# Shaping a minibinder against a SUEL-type lectin domain

A surface built mostly of loops, with greasy side chains lying among charged ones, posed an awkward chemical problem. A helical binder had to cover the nonpolar patches without stranding the neighboring charges away from water. The surface belonged to a SUEL-type lectin domain-containing protein from Brassicaceae, and the binder was an 89-residue minibinder.

Target sequence: MDVPLHGHGKRILSGSTRSPRSDSGANGYTVCADTSEVQGKMMPPDFDCQQGDVISAIKFADYGQATGACGTYKRGKCGGRNTLNIVKKRCLGKGKCELLAPGKIFGPTNCKGTIRLVIEATCKKT

Starting binder: MSLKELKRFVKRELKKYKKELEMFGIPISEVYELVEKGNVSFVLFLYIIINEAMRRYKETGDAEKIKRQLNRLVRYITYEIMEDELENQ

Here is the predicted structure of the unmutated complex.
């Protein structure tokens, strides 16, 4: 049996990225987490600031079918109803944010198809 | 393909990465244990993610990033298996 690996691209391994447009050391910088479901499971995002910095704001968070990329995310037509508040509660003020088992944390959605978790946050020095 | 056959297939396929997994701090026996405890979705997820991580390792050589991702995978699957056991007691 061939297990299908085609189409499993850049988002099935969860990652944290800095926005190229938001690299200001004095006022903070943007970091993004962006991961997609595969086989009904989702890699926990590794969502962190540079060492010594903390997450100071959550600009965008969606557990659904958002489009776009870091700096340009837009919410889709389906998704979790509490995603932003959950991320704020778990992550604000921390140097990193560990979201083990995203499906349990963010709850059910009304989405048909693949779920994508996207978080755009600001990190800054303490 | 039955779950038993899938588990056997996946263990055989992942044995090819034994040296790399050991380098990343993941003994192959731990991977086999997770495969044996998994359902179809867990076993497929584990297989897909390890294959993609190894492909990216060969492409980038970024051992520290891949090590971090694989250790998060193991923690996640272990957590999910533990949660399933508690919910089904």
């Amino acid at each position: 049996m061939d297990v299908p690996l085609h189409g499993h691209g850049k988002r099935i391994l969860s990652g944290s990225t800095r926005s190229p447009r938001s690299d200001s050391g004095a006022n903070g910088y943007t970091v993004c987490a962006d991961t997609s479901e595969v086989q009904g499971k989702m890699m926990p995002p590794d969502f962190d600031c540079q060492q010594g910095d903390v997450i100071s704001a959550i600009k965008f968070a969606d557990y659904g079918q958002a489009t776009g990329a870091c700096g340009t995310y837009k919410r889709g037509k389906c998704g979790g109803r509490n995603t932003l508040n959950i991320v704020k509660k778990r992550c604000l003020g921390k140097g990193k944010c560990e979201l083990l088992a995203p499906g349990k944390i963010f709850g059910p959605t009304n989405c048909k198809g693949t779920i994508r978790l996207v978080i755009e946050a600001t990190c800054k020095k303490t | 393909m039955s779950l038993k056959e899938l588990k056997r297939f996946v263990k055989r396929e992942l044995k090819k990465y034994k040296k790399e997994l050991e380098m990343f701090g993941i003994p192959i026996s731990e991977v086999y244990e997770l495969v044996e405890k998994g359902n179809v979705s867990f076993v497929l997820f584990l297989y897909i993610i390890i294959n993609e991580a190894m492909r990216r390792y060969k492409e980038t050589g970024d051992a520290e990033k891949i090590k971090r991702q694989l250790n998060r995978l193991v923690r996640y699957i272990t957590y999910e298996i533990m949660e399933d056991e508690l919910e089904n007691q």

All structures and outcomes here were predicted by a model, and none was tested experimentally. The binder met the site mainly through its third and fourth helices. Each variant was built on the incumbent, the best design so far, and compared with it. Changes always refer to the binder, and the residues contacted belong to the target.

## L44E/Y47M/Q69H

In helix 3, the binder's Leu44 lay against target Val3 and Gln39, and Tyr47 against Val3. Gln69, in helix 4, hydrogen-bonded to the Ser14 backbone. With L44E/Y47M/Q69H, the modelled complex seemed far more loosely bound. No reliable placement emerged. Putting a charge at nonpolar position 44 may have been costly, though any of the changes could have contributed.

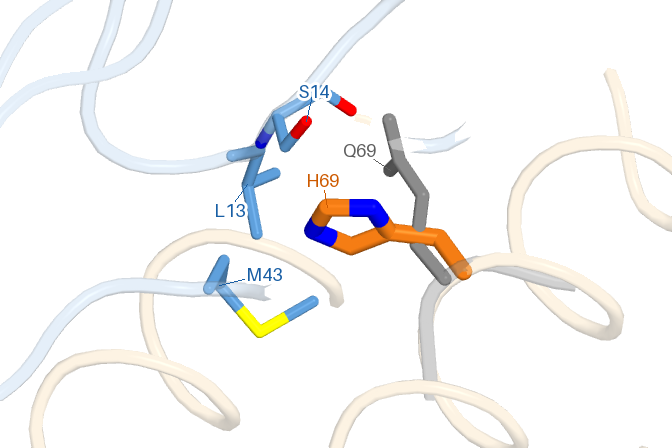
Q69H laid onto the earlier design's pose near target Leu13, Ser14 and Met43, with the old side chain gray, the new one orange and target residues blue. Dashes in these pictures mark polar contacts in a single prediction; the discussion ignores those that don't recur across predictions.

## I49F/R72K

Ile49, in helix 3, nestled against target Ile12, Leu13 and Met43. Arg72, in helix 4, touched Met43 and Asp46 and hydrogen-bonded to the Ser14 and Pro44 backbones. The model estimated that I49F/R72K greatly diminished binding. It found no convincing pose, leaving either the bulkier ring or the lysine's smaller hydrogen-bonding group as a possible cause.

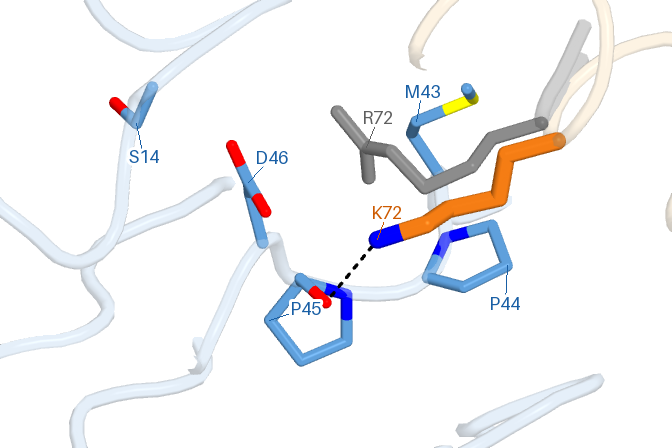
R72K with target Ser14, Met43, Pro44, Pro45 and Asp46.

## V40R/I49F

Val40, in helix 3, had no lasting target contact, while Ile49 occupied its nonpolar patch. The V40R/I49F variant showed sharply reduced predicted binding and could not be placed with confidence. Phe49 was common to this loss and the previous one, suggesting that a rigid ring suited the patch poorly.

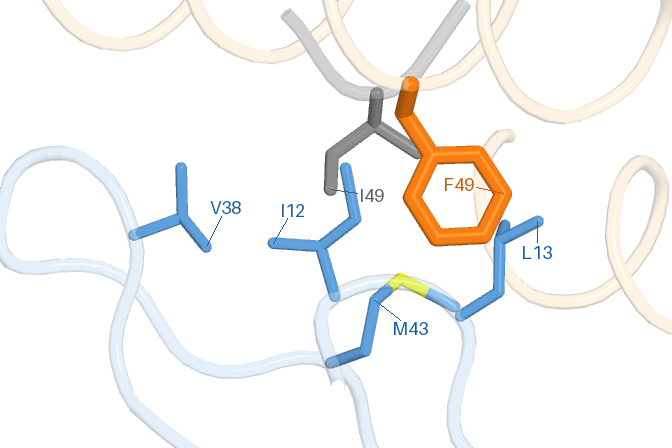
I49F with target Ile12, Leu13, Val38 and Met43.

## Q69I/R72K

Gln69 and Arg72 both hydrogen-bonded to the target's Ser14 backbone. Against the incumbent, the predicted outcome for Q69I/R72K was a wash. Ile69 leaned on Leu13, while Lys72 touched Met43 and Pro44, bonded to the Pro45 backbone and formed a salt bridge with Asp46. These contacts may have offset the lost bonds to Ser14. The starting design remained the incumbent.

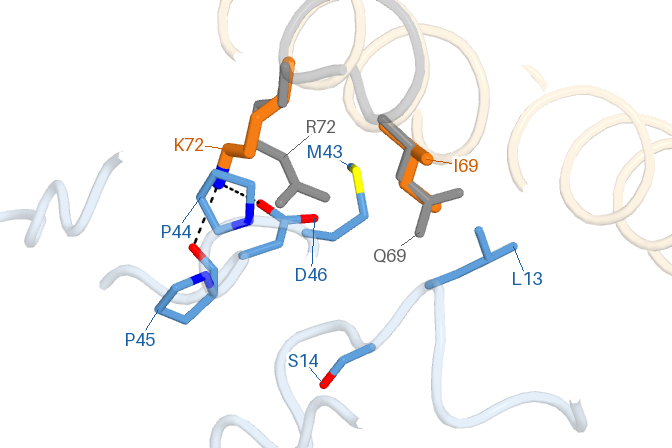
Q69I and R72K with target Leu13, Ser14, Met43, Pro44 and Asp46.

## I49V/R56N/R72Y

Alongside Ile49 and Arg72, this variant changed Arg56 in helix 3, which bonded to the target's Gly9 backbone and rested on Lys10 and Leu13. With I49V/R56N/R72Y, the predicted complex seemed more loosely bound. Val49 no longer reached Ile12, Asn56 only grazed Leu13, and Tyr72 traded Ser14, Met43 and Asp46 for a hydrogen bond to Glu98. Thinner coverage of the nonpolar patch was a plausible cause.

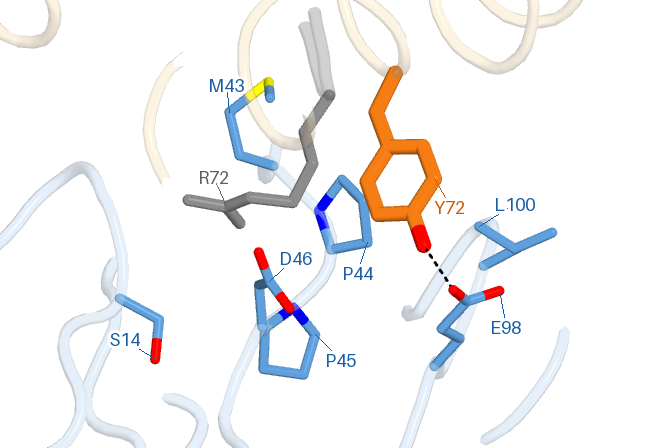
R72Y with target Met43, Pro44, Asp46 and Glu98.

## M1G/E52R

The binder's Met1 touched the target's own Met1, and Glu52 in helix 3 lay across Ile12 and Leu13. The model estimated that M1G/E52R diminished binding. Gly1 held no contact, Arg52 merely brushed Val38, and the binder's Ile49 lost Ile12. Uncovering that residue may have mattered, although the changes were not separated.

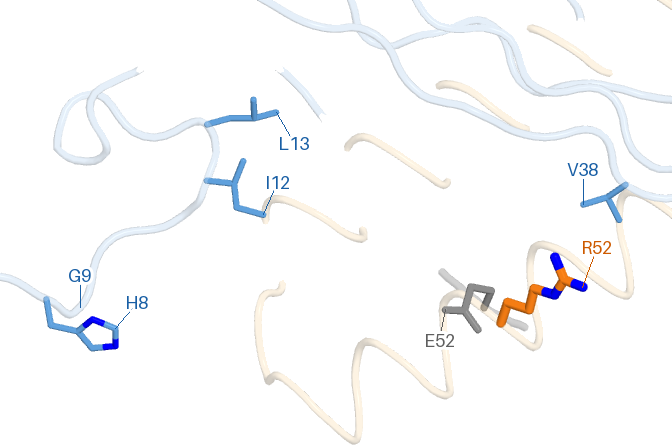
E52R with target Ile12, Leu13 and Val38.

## R56E/Q69I

Arg56 contacted target Gly9, Lys10 and Leu13, and Gln69 bonded to the Ser14 backbone. The R56E/Q69I variant showed improved predicted binding and became the incumbent. Ile69 settled against Leu13, while Glu56 had no persistent partner. Elsewhere, the binder's Ile49 gained Val38 and Arg72 bonded to Thr35.

Isoleucine offered a nonpolar match for Leu13, and removing a positive charge near target Lys10 and Arg11 may have eased repulsion. Neither change was tested alone.

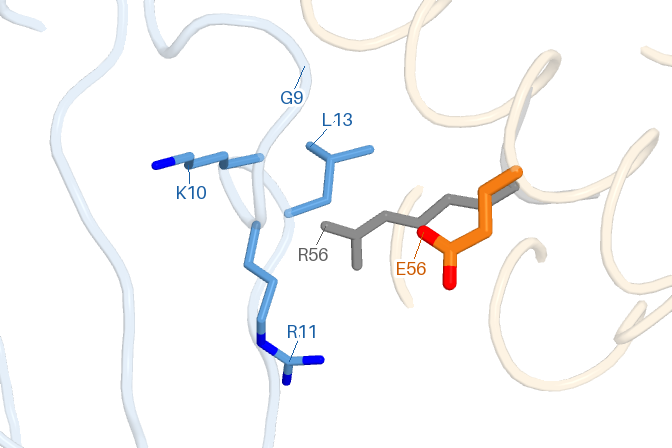
R56E with target Gly9, Lys10, Arg11 and Leu13.

## I49F/E56L/R72K

In the new incumbent, Ile49 touched target Val38 and Met43, Glu56 was free, and Arg72 contacted Thr35, Met43, Pro44 and Asp46. The predicted outcome for I49F/E56L/R72K was a heavy loss. Phe49 added Ile12 and Leu13, Leu56 found no partner, and Lys72 engaged Pro45 and Asp46. The binder's Ser41 lost its bond to Gln39. The ring may have shifted helix 3, so wider contact need not have meant a better fit.

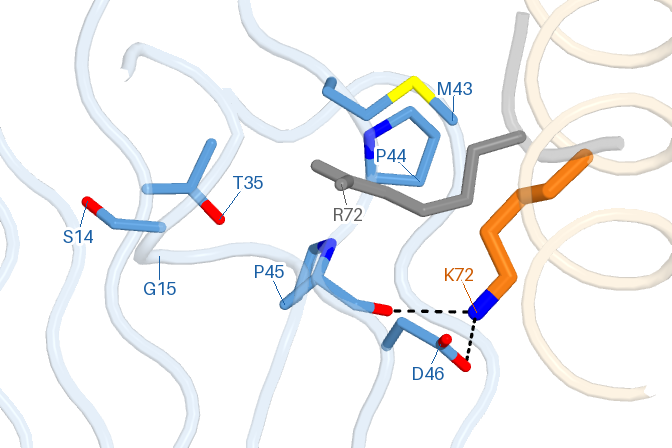
R72K with target Thr35, Met43, Pro44, Pro45 and Asp46.

## S41A/I49F

The binder's Ser41, in helix 3, hydrogen-bonded to target Lys41 and the Gln39 backbone, while Ile49 lay on Val38 and Met43. With S41A/I49F, the modelled complex seemed much more loosely bound, and its arrangement was uncertain. Alanine removed the bonding hydroxyl, but the recurring Phe49 was the stronger suspect.

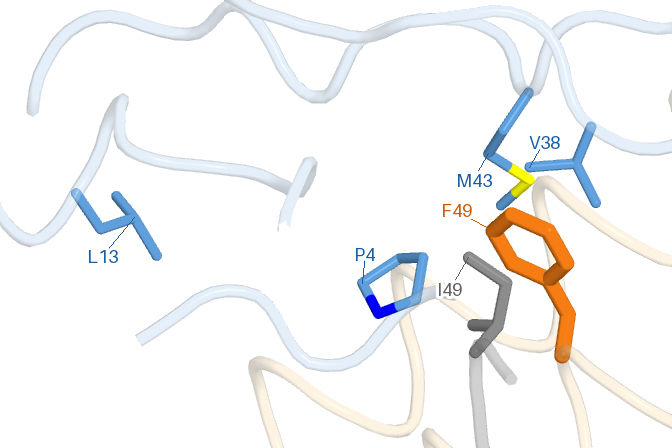
I49F with target Pro4, Leu13, Val38 and Met43.

## S41A/F42D/R72K

The binder's Ser41 and its neighbor Phe42 both contacted target Lys41, and Arg72 spanned Thr35, Met43, Pro44 and Asp46. The model estimated that S41A/F42D/R72K boosted binding, so it became the incumbent, retaining R56E/Q69I. Ala41 made only glancing contact, but Asp42 formed a salt bridge with Lys41. Lys72 lay along Met43 and Pro44 and kept the bond to the Pro44 backbone.

Giving the target's lysine a counter-charge was an attractive, though unisolated, explanation. The gain also showed that Ala41 and Lys72 could be tolerated, pointing again to Phe49 in the earlier losses.

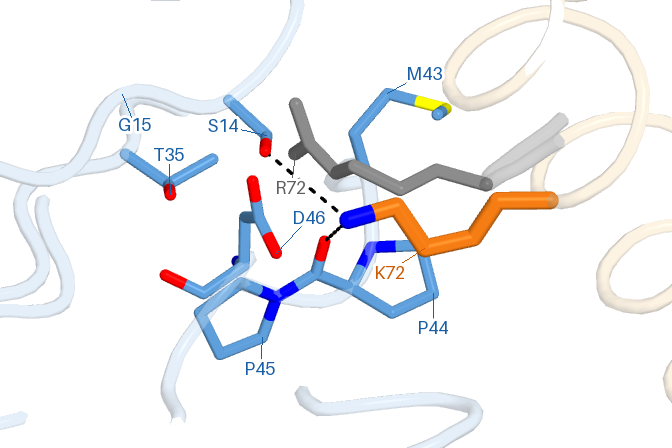
R72K with target Thr35, Met43, Pro44 and Asp46.

## Y47F/I49F

Tyr47 now had no regular target contact, and Ile49 again touched Ile12, Leu13 and Met43. The Y47F/I49F variant showed reduced predicted binding. Phe47 reached target Met1 and Phe49 added Val38, while the binder's Ile48 exchanged Gln39 for Val3. The contacts did not clearly explain the loss.

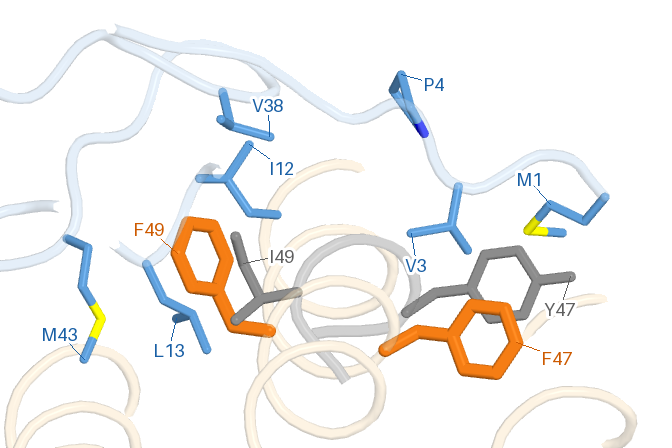
Y47F and I49F with target Met1, Ile12, Leu13, Val38 and Met43.

## I49F/I77L

Ile77, in helix 4, rested on target Lys41, and Ile49 sat in its usual patch. Relative to the incumbent, the predicted outcome for I49F/I77L was a large loss. Leu77 kept the Lys41 contact and Phe49 again added Val38. With so little else altered, strain from the ring seemed plausible, although the contacts did not reveal it.

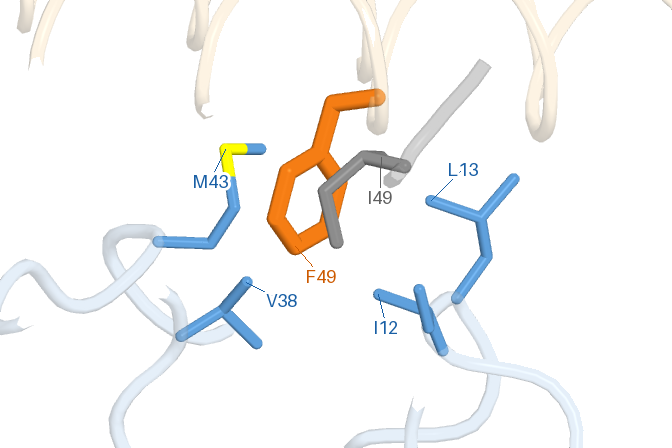
I49F with target Ile12, Leu13, Val38 and Met43.

## L73Q/D84Q

In helix 4, Leu73 pressed on target Met43 and Asp84 paired with Lys104. With L73Q/D84Q, the predicted complex seemed far more loosely bound. The model settled on no dependable pose. One glutamine put a polar amide against methionine and the other removed a counter-charge, and either could have hurt.

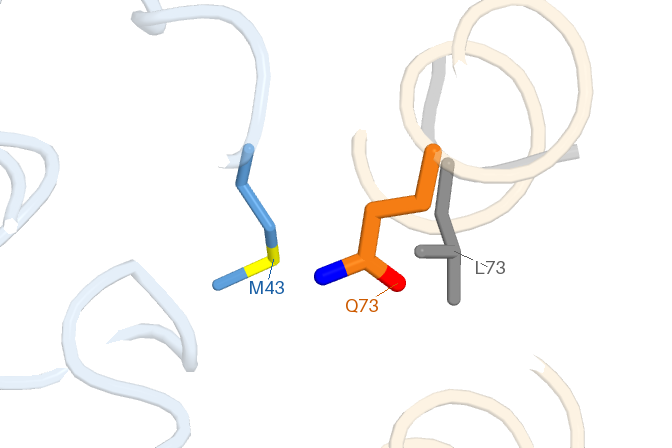
L73Q with target Met43.

## I48L/I49V

Ile48, in helix 3, covered target Val38 and Gln39, next to Ile49 on Ile12, Leu13 and Met43. The model estimated that I48L/I49V strongly diminished binding. Leu48 touched His8 instead, and Val49 scarcely reached its partners. Both changes preserved nonpolar character, so branching and length probably mattered here.

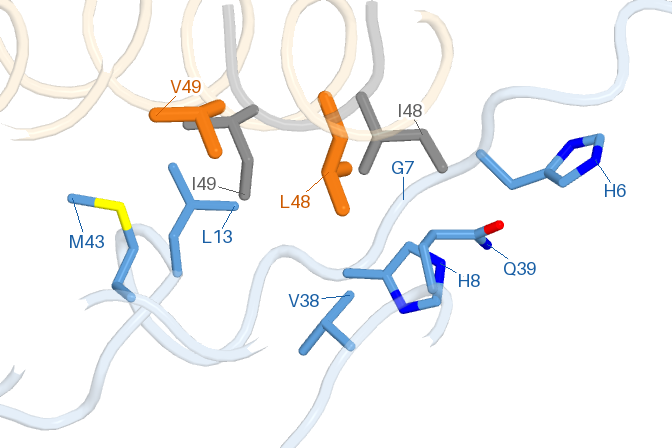
I48L and I49V with target His8, Leu13, Val38, Gln39 and Met43.

## R8E/Y47F/I49F

Neither Arg8, in helix 1, nor Tyr47 held a target contact, whereas Ile49 touched Ile12, Leu13 and Met43. The R8E/Y47F/I49F variant showed reduced predicted binding. Glu8 and Phe47 remained unengaged, and Phe49 swapped Leu13 for Val38. The result resembled that of Y47F/I49F, suggesting that the charge reversal did little to offset a poorly fitting ring.

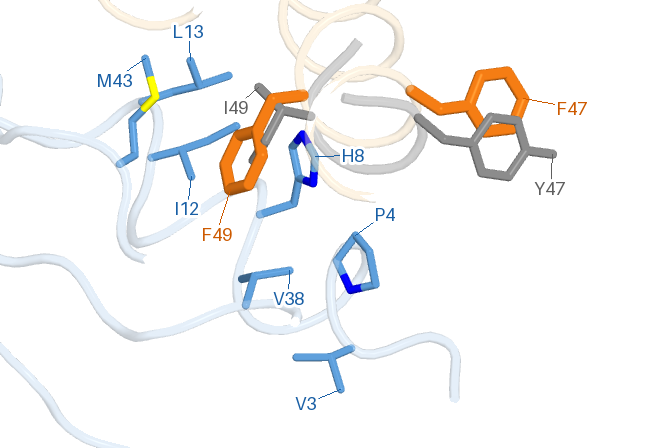
Y47F and I49F with target Val3, Ile12, Leu13, Val38 and Met43.

## R68K/Y76F/E80I

Along helix 4, Arg68 paired with target Asp46, and Glu80 with Lys41 and Lys104. Tyr76 lay among Lys41, Met42, Pro44, Leu100 and Ala101 and bonded to the Met42 backbone. The predicted outcome for R68K/Y76F/E80I was a loss. Phe76 kept the packing but lacked the hydrogen bond, and Lys68 and Ile80 formed no salt bridges. A new pairing of the binder's Glu87 with Lys104 apparently did not make up for these polar contacts.

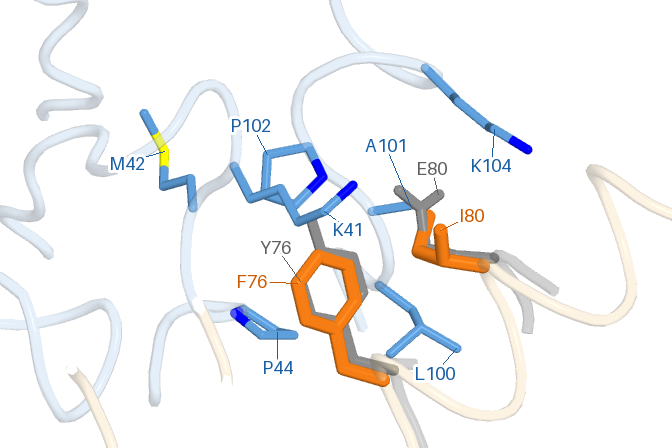
Y76F and E80I with target Lys41, Met42, Pro44, Leu100, Ala101 and Lys104.

## K72R/Y76W

Lys72 lay on target Met43 and Pro44, and Tyr76 stretched from Lys41 and Met42 to Leu100 and Ala101. With K72R/Y76W, the modelled complex seemed much more loosely bound. Arg72 added a salt bridge to Asp46, but Trp76 retained only Pro44 and Ala101, and the binder's Ile77 and Tyr79 lost contacts too. Since earlier incumbents had carried Arg72, the oversized indole was the likelier cause.

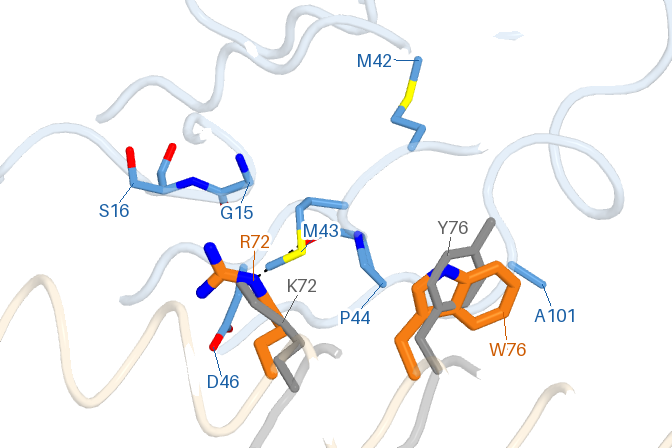
K72R and Y76W with target Met42, Met43, Pro44, Asp46 and Ala101.

## E5Q/E80T

Glu5, in helix 1, made no sustained target contact, while Glu80 bridged Lys41 and Lys104. The model estimated that E5Q/E80T diminished binding. Gln5 stayed unengaged and Thr80 only skimmed Lys41. As with Ile80, losing the acid between the lysines was the probable reason.

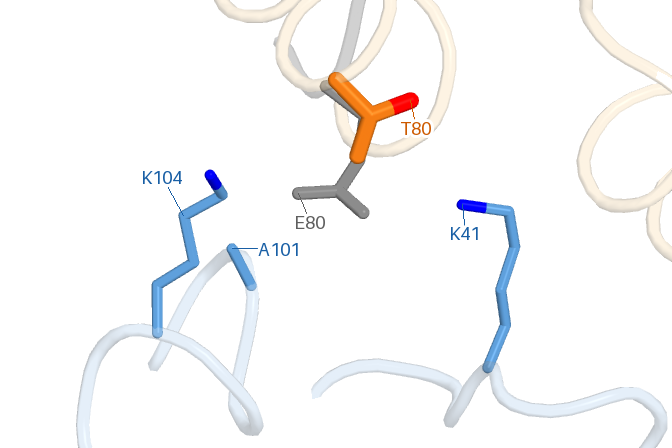
E80T with target Lys41, Ala101 and Lys104.

## The resulting design

The best design carried S41A/F42D/R56E/Q69I/R72K. It had a confidently modelled interface and was predicted to bind far better than the starting binder.

Final binder: MSLKELKRFVKRELKKYKKELEMFGIPISEVYELVEKGNVADVLFLYIIINEAMREYKETGDAEKIKRILNKLVRYITYEIMEDELENQ

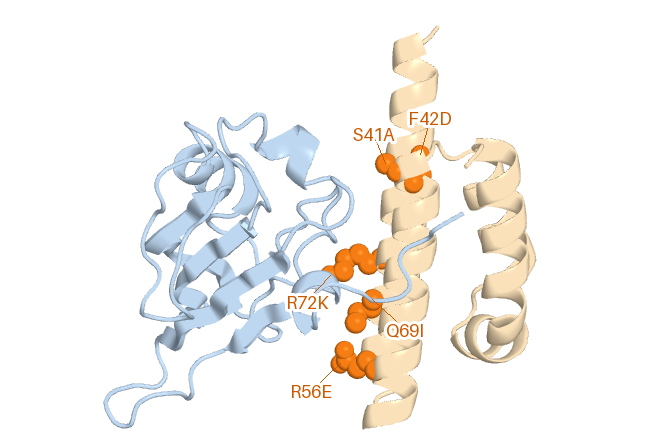
The whole final complex, with the target pale blue, the binder pale orange and side chains that differ from the start as orange spheres.

## What this target wants from a binder

The predictions favored closely fitted nonpolar side chains over target Ile12, Leu13, Val38 and Met43, supplied by the binder's Phe45, Ile48, Ile49, Ile69 and Leu73, with Glu52 alongside. Position 49 looked especially particular: every variant with phenylalanine or valine there lost ground, although each carried other changes. At position 76, tyrosine combined a ring that fitted against target Pro44, Leu100 and Ala101 with a hydrogen bond to the Met42 backbone.

Around this core, the predictions favored complementary charges. The binder's Asp42, Glu80 and Asp84 met target Lys41 and Lys104, while Arg68 and Arg75 met Asp46 and Glu98. Position 72 accommodated lysine or arginine along target Met43 and Pro44.

The modelled losses argued against resizing position 49, placing tryptophan at 76 or removing the acid at 80, and more tentatively against polar residues at 44 and 73 or arginine at 52. Above all, the predictions favored side chains of the right shape and charge over those that simply touched more of the target.